# Editing a minibinder against UPF0235 protein Ppha_2415

The target was UPF0235 protein Ppha_2415 from Pelodictyon phaeoclathratiforme.

Target sequence: MIELREKNGSAVFVVKAQPRSSKSRVCGLYNGGLKVNLKAAPVDDAANRECCELFSKLFRIPPSRVHILSGQSSRTKTVMVEGISSKAAALVLEPFG

Starting minibinder: SSSSRAAIKAMIKILKDMLKTLEERFFEAQKNGDDKEEKSAIAKAFAAAFRYMQDLEDILEKN

A model of the two together, with the target as the first chain:
Amino acid sequence: MIELREKNGSAVFVVKAQPRSSKSRVCGLYNGGLKVNLKAAPVDDAANRECCELFSKLFRIPPSRVHILSGQSSRTKTVMVEGISSKAAALVLEPFG
Amino acid sequence: SSSSRAAIKAMIKILKDMLKTLEERFFEAQKNGDDKEEKSAIAKAFAAAFRYMQDLEDILEKN
Repeated sequence: MIELREKNGSAVFVVKAQPRSSKSRVCGLYNGGLKVNLKAAPVDDAANRECCELFSKLFRIPPSRVHILSGQSSRTKTVMVEGISSKAAALVLEPFG
Repeated sequence: SSSSRAAIKAMIKILKDMLKTLEERFFEAQKNGDDKEEKSAIAKAFAAAFRYMQDLEDILEKN
């Protein structure tokens, strides 16, 4: 099961990005976080926007409510989904684990 | 219309109750070590209902 934290009612989790993939998608569980494929290089703002759009679609929230808390230039990113509890996020993400 | 709005609100209430029940069942199954396929089915049902509820709430905010 994914390791989730909660910050002020918002779920926080770790994402490991695999860059330069043919398509953007969640791949599965990886060391307590999520492995995702992104088309953009991890050091680019495009990769961060792509990551935010990915989780925006999964959680049905605007991309502006998905935040990269750290790792903006790293393959390992800390992501927050605003207003989604850690328990709810765990269940939404479970089919990938 | 006010009739449509009331129906959407009633559906959101039903979905919230269902989501709470599915969440409780998932974590109980996790605690009991129930098989992965059962937990996965509960989580898939939760995710679908959650997304539907989010779509309905968005409709209420925009109208």

All structures and binding outcomes here were predicted by computer, and none was measured.

## Variant 1: S40R

The predicted effect of S40R on binding, judged against the starting design, was an improvement. S40, on the binder's second helix, had no lasting contact with the target. The longer arginine reached target P95, lay against it and hydrogen-bonded to its backbone, while binder A43 also gained contact with that proline. Extra reach probably explained the gain, and this variant became the running best.

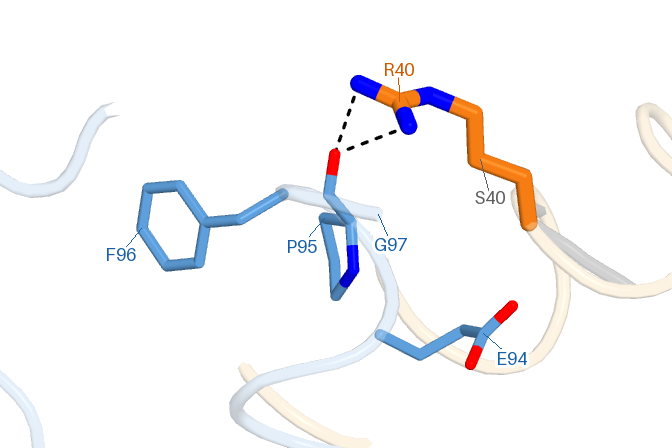
S40R near target E94, P95, F96 and G97, with the old side chain in gray, the new one in orange and target residues in blue. The close-ups each come from a single predicted structure, whose polar contacts are dashed; a bond that most other predictions lack is treated as absent in the text.

## Variant 2: R40L+A43W+F50W+Q54I

Predicted affinity went sharply down with R40L+A43W+F50W+Q54I, and no reliable bound structure emerged. In the running best, binder R40 and A43 had met target P95, F50 had nestled against target F59, I84 and V92, and Q54 had touched target R60. The tryptophans may have crowded the interface, but no single edit could be blamed. The set was dropped.

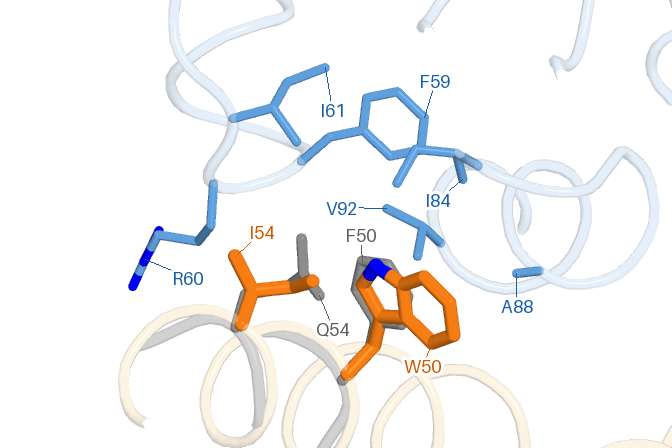
F50W and Q54I laid onto the earlier design's pose, near target F59, R60, I84 and V92.

## Variant 3: R51N

R51N rendered the binder far weaker in the prediction and was discarded. R51, on the second helix, had hydrogen-bonded to the backbone of target L58 and leaned on target R60 despite their shared positive charge. With asparagine, the binder could not be placed with confidence. This version of the interface may have depended on the long side chain's hold on that part of the target.

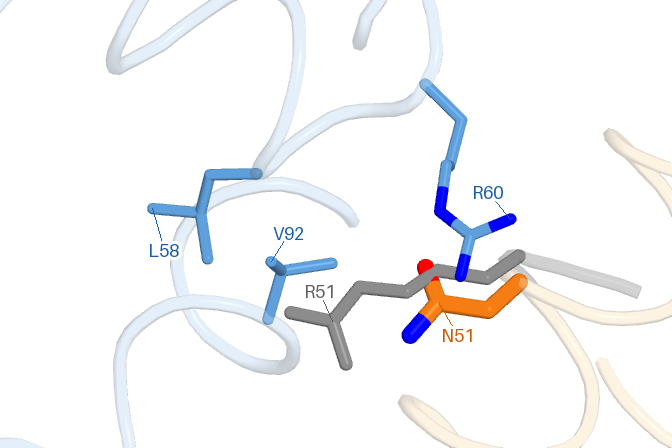
R51N with target L58, R60 and V92.

## Variant 4: Q30R+A43P+F46Y+D55A

Q30R+A43P+F46Y+D55A was predicted to impair binding severely, leaving no trustworthy complex, and was not kept. Binder Q30 had touched target M1, A43 had met target E94 and P95, F46 had covered target A88, L91 and V92, and D55 had formed a salt bridge with target R60. Proline within a helix, a hydroxyl on a greasy surface and the missing charge were all plausible causes.

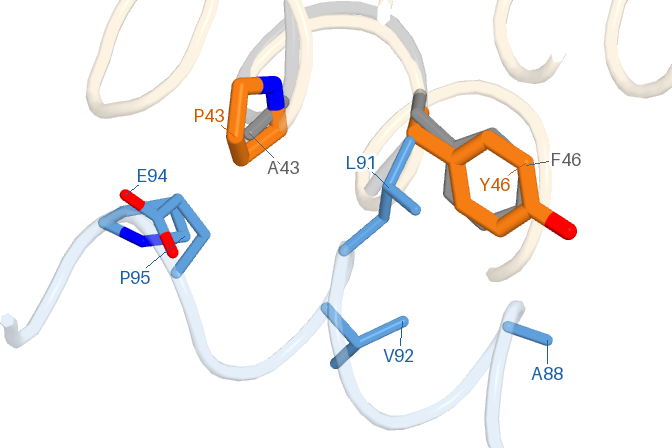
F46Y and A43P laid onto the earlier design's pose, near target A88, L91, V92, E94 and P95.

## Variant 5: F26Y

Computed binding after F26Y was about unchanged. The ring, on the binder's first helix, stayed against target L91 and E94 and gained a hydrogen bond to E94, but no longer touched target M1. Binder A43 and K44 also lost contact with target P95. The gains and losses may have cancelled, and the running best still carried only S40R.

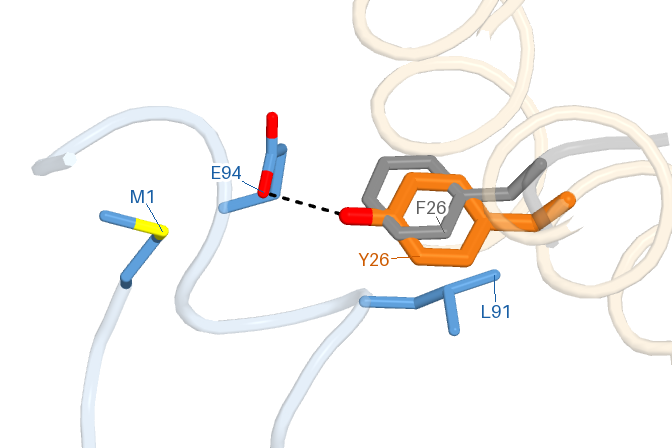
F26Y with target M1, L91 and E94.

## Variant 6: A47I

The A47I mutant was expected to bind more tightly than the running best. A47, on the second helix, had only grazed target V92, whereas isoleucine settled against target L91, V92 and P95, apparently filling spare room over a hydrophobic surface.

Elsewhere, binder E23 gained contact with target L91, and binder Q54 hydrogen-bonded to the backbone of target F59. Binder R40 and A43 lost their hold on P95, including the arginine's hydrogen bond. A47I was carried forward alongside S40R.

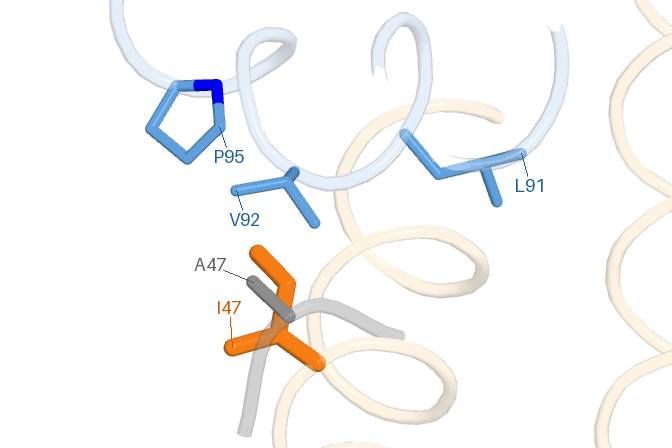
A47I with target L91, V92 and P95.

## Variant 7: T21V

Judged against the running best, the modelled effect of T21V was neutral. Neither threonine nor the similarly shaped valine made a persistent target contact from this first-helix position, so replacing a hydroxyl with a methyl presumably offered the interface nothing. T21 stayed.

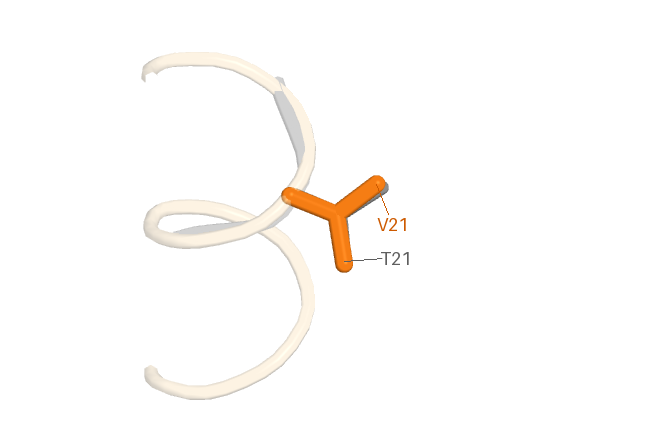
T21V, with no target residue close enough to be drawn.

## Variant 8: E23S+A43Q+F50R+R51E

With E23S+A43Q+F50R+R51E, predicted affinity fell steeply, and the variant was set aside without a credible binding mode. Binder E23 had touched target L91, A43 target E94, F50 target I84 and V92, and R51 target L58 and R60. Putting a charge on the hydrophobic site under F50 was a likely problem, though it was not tested alone. Any attraction between the new glutamate and target R60 failed to rescue the set.

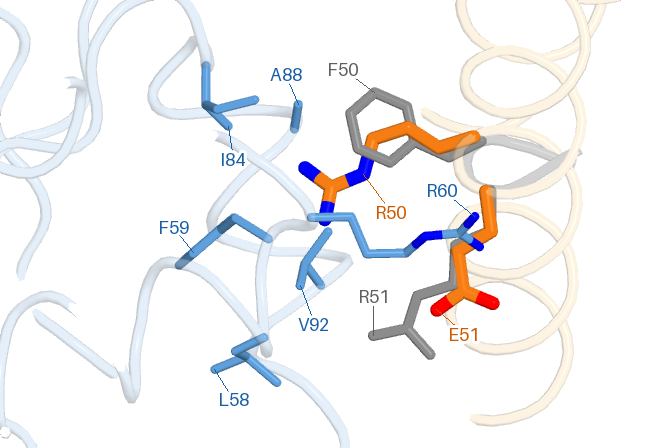
F50R and R51E laid onto the earlier design's pose, near target L58, F59, R60, I84 and V92.

## Variant 9: R51K

R51K left the binder less potent in the prediction, so arginine stayed. Lysine still lay against target R60 but lost the hydrogen bond to the backbone of target L58. It seemingly kept the cost of neighbouring positive charges without the compensating bond, and added packing between binder Q54 and target R60 did not make up the difference.

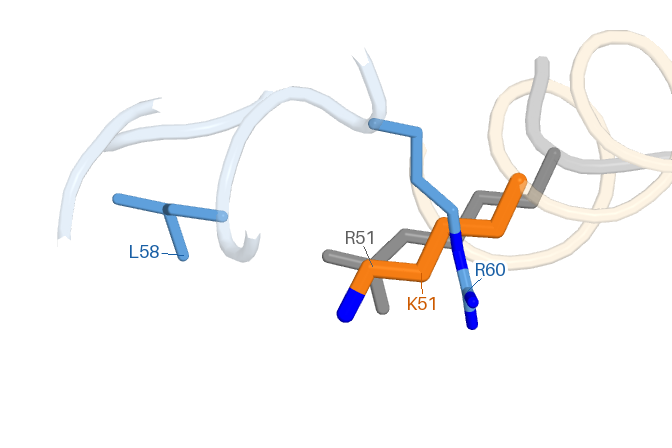
R51K with target L58 and R60.

## Variant 10: F27L+F46Y+F50T+R51N

Going by the prediction, F27L+F46Y+F50T+R51N badly impaired binding. Binder F27 had rested on target K87, A90 and L91, F46 on target A88 and L91, and F50 on target I84 and V92. Shrinking or adding polarity to these side chains may have undermined the hydrophobic core, while the arginine that bonded to target L58 was also removed. No dependable structure was available to check this, and the edits were dropped.

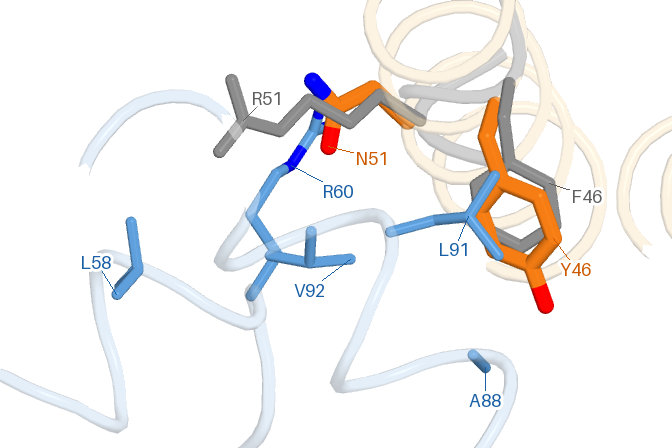
F46Y and R51N laid onto the earlier design's pose, near target L58, R60, A88, L91 and V92.

## Variant 11: F26Q+R40D+F46L+R51F

Modelled binding after F26Q+R40D+F46L+R51F was greatly reduced, with the binder's placement uncertain. The rings of binder F26 and F46 had both covered target L91, R40 had skimmed target P95, and R51 had bonded to target L58. Lost aromatic packing could have mattered, as could a new acid in the neighbourhood of target E94. None of the edits was kept.

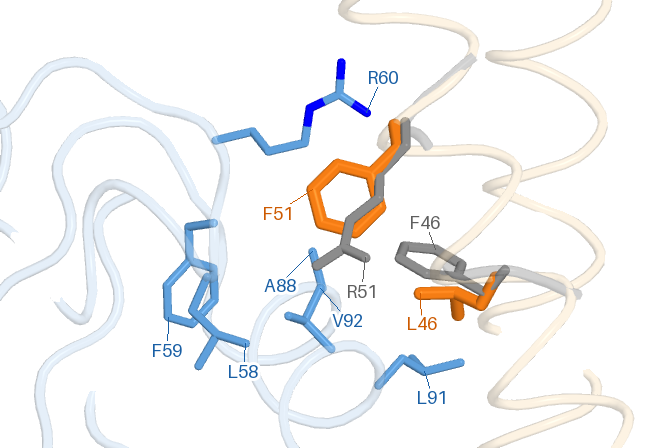
R51F and F46L laid onto the earlier design's pose, near target L58, R60, A88 and L91.

## Variant 12: F26N+R40K+F46L+D55W

The F26N+R40K+F46L+D55W mutant was expected to bind far less tightly than the running best, which stayed in place. The same binder rings were taken off target L91, and D55W removed the acid paired with target R60. R40K looked milder, preserving the charge at a marginal contact, but without a convincing complex or separate tests the contributions could not be untangled.

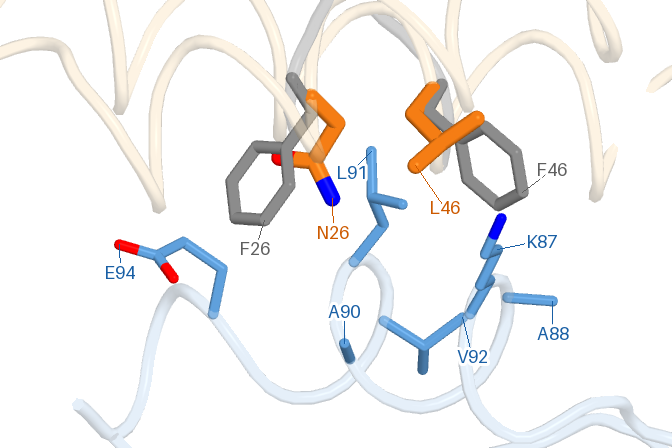
F26N and F46L laid onto the earlier design's pose, near target A88, L91, V92 and E94.

## Variant 13: F26Y+Q30I+K39R+Q54N

The computed effect of F26Y+Q30I+K39R+Q54N was an improvement over the running best. Binder Y26 kept the ring's packing on target L91 and E94 and added a hydrogen bond to E94. Binder K39 had hardly reached that glutamate, but R39 formed a salt bridge with it, as did the neighbouring R40.

Binder N54 preserved the hydrogen bonds to the backbone of target F59 and R60 and also packed against R60, while I30 largely gave up the contact Q30 had made with target M1. Binder F46 picked up target V92, and F50 picked up target F59.

The polar network around E94 was a plausible source of the gain, but no edit could take sole credit, and F26Y alone had been neutral earlier. All four were carried forward.

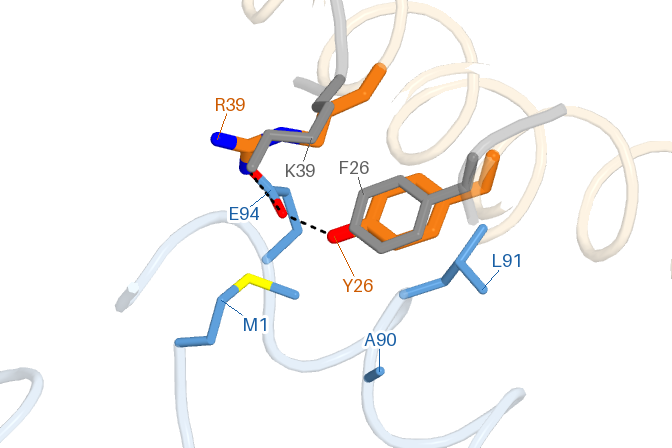
F26Y and K39R with target M1, A90, L91 and E94.

## Variant 14: M11A+K13A+K16E+R51F

Predicted affinity stayed roughly flat with M11A+K13A+K16E+R51F, and the set was not adopted. The first-helix positions had no regular target contact before or after. Binder F51 lost the hydrogen bond to target L58 but lay against target F59 and R60, while binder N54 stopped packing against R60. Ring packing and relief from charge repulsion may have balanced the losses.

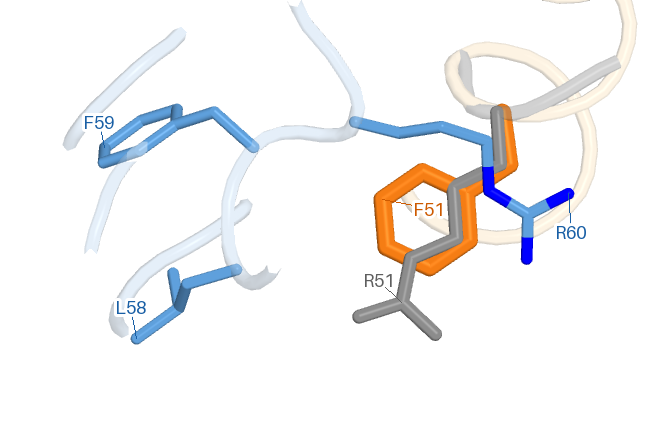
R51F with target L58, F59 and R60.

## Variant 15: R51N

R51N made this running best neither more nor less potent in the prediction, and was not kept. Asparagine lost the bond to target L58 and only brushed target R60, but binder D58 formed a salt bridge with R60, and binder F50 traded target I84 for R60. Binder F46 lost target V92, and I47 lost target L91.

The same edit had been very damaging in variant 3. The edits accepted since then may have supplied enough grip elsewhere to make R51 dispensable.

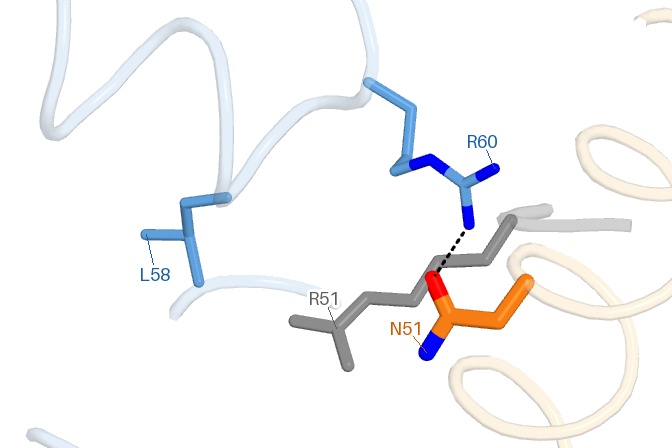
R51N with target L58 and R60.

## Variant 16: R25Q

R25Q made no appreciable difference to predicted binding. Although it sat beside Y26 on the binder's first helix, neither arginine nor glutamine engaged the target consistently, which probably explained why the charge mattered so little. R25 was retained.

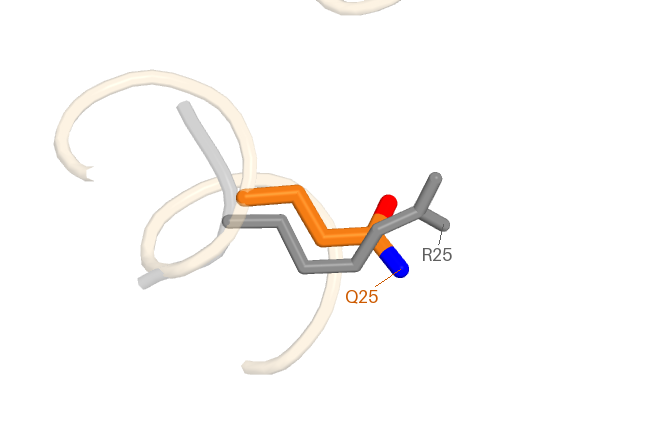
R25Q, with no target residue near enough to be drawn.

## Variant 17: D35S

Modelled binding after D35S was essentially unchanged, and the edit was left out. This binder loop position had no stable target contact with either side chain. Binder Y26 and R39 lost their polar bonds to target E94, and F46 lost target V92, so the contacts did not explain the neutral result.

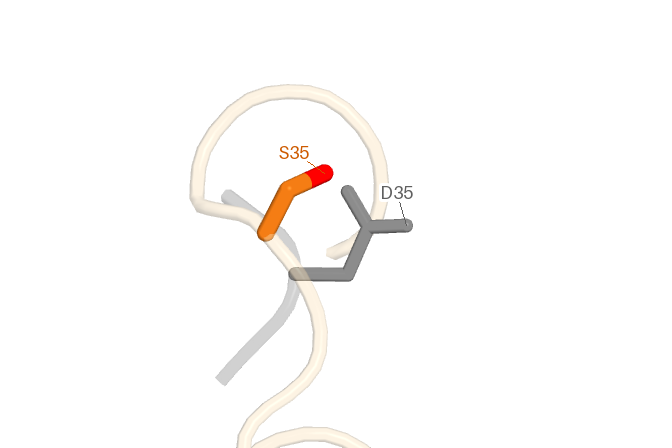
D35S, with no target residue close enough to be shown.

## The final design: F26Y+Q30I+K39R+S40R+A47I+Q54N

The overall best was variant 13, which had a confidently modelled interface and was predicted to bind far better than the starting design.

Final sequence: SSSSRAAIKAMIKILKDMLKTLEERYFEAIKNGDDKEERRAIAKAFIAAFRYMNDLEDILEKN

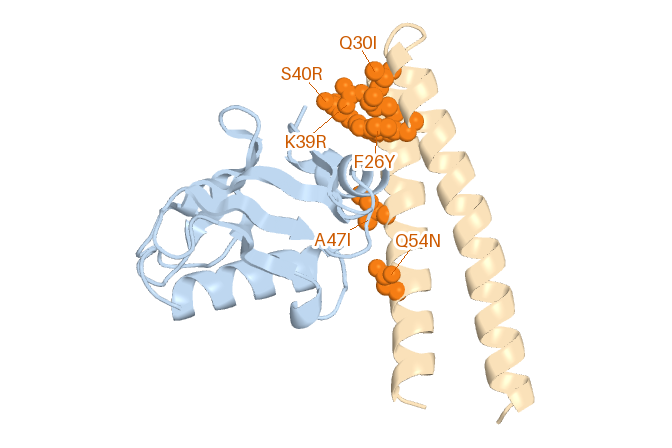
The whole final complex, with the target in pale blue, the binder in pale orange and side chains that differ from the start as orange spheres.

## What this target wanted from a binder

The predictions favored hydrophobic cover over the target helix bearing A88, L91 and V92. That meant an aromatic ring at binder position 26, phenylalanines at 46 and 50, and isoleucine over alanine at 47, with binder E23 and F27 resting on nearby target K87. Support for I47 came from a single edit, whereas the case for keeping the rings rested on combined edits.

On either side, they favored polar partners. Binder Y26, R39 and R40 surrounded target E94, although no individual bond there was shown to be essential. Binder N54 bonded to the backbone of target F59 and R60, and the acidic D55 paired with R60. At binder position 51, arginine beat lysine, while asparagine and phenylalanine were tolerated only in variants of the final design.

The predictions argued against lysine at 51 and against combinations that shrank the core rings, made them polar or charged, crowded them with tryptophan, put proline in the second helix or removed the acid at 55. Edits away from the interface brought no predicted gain.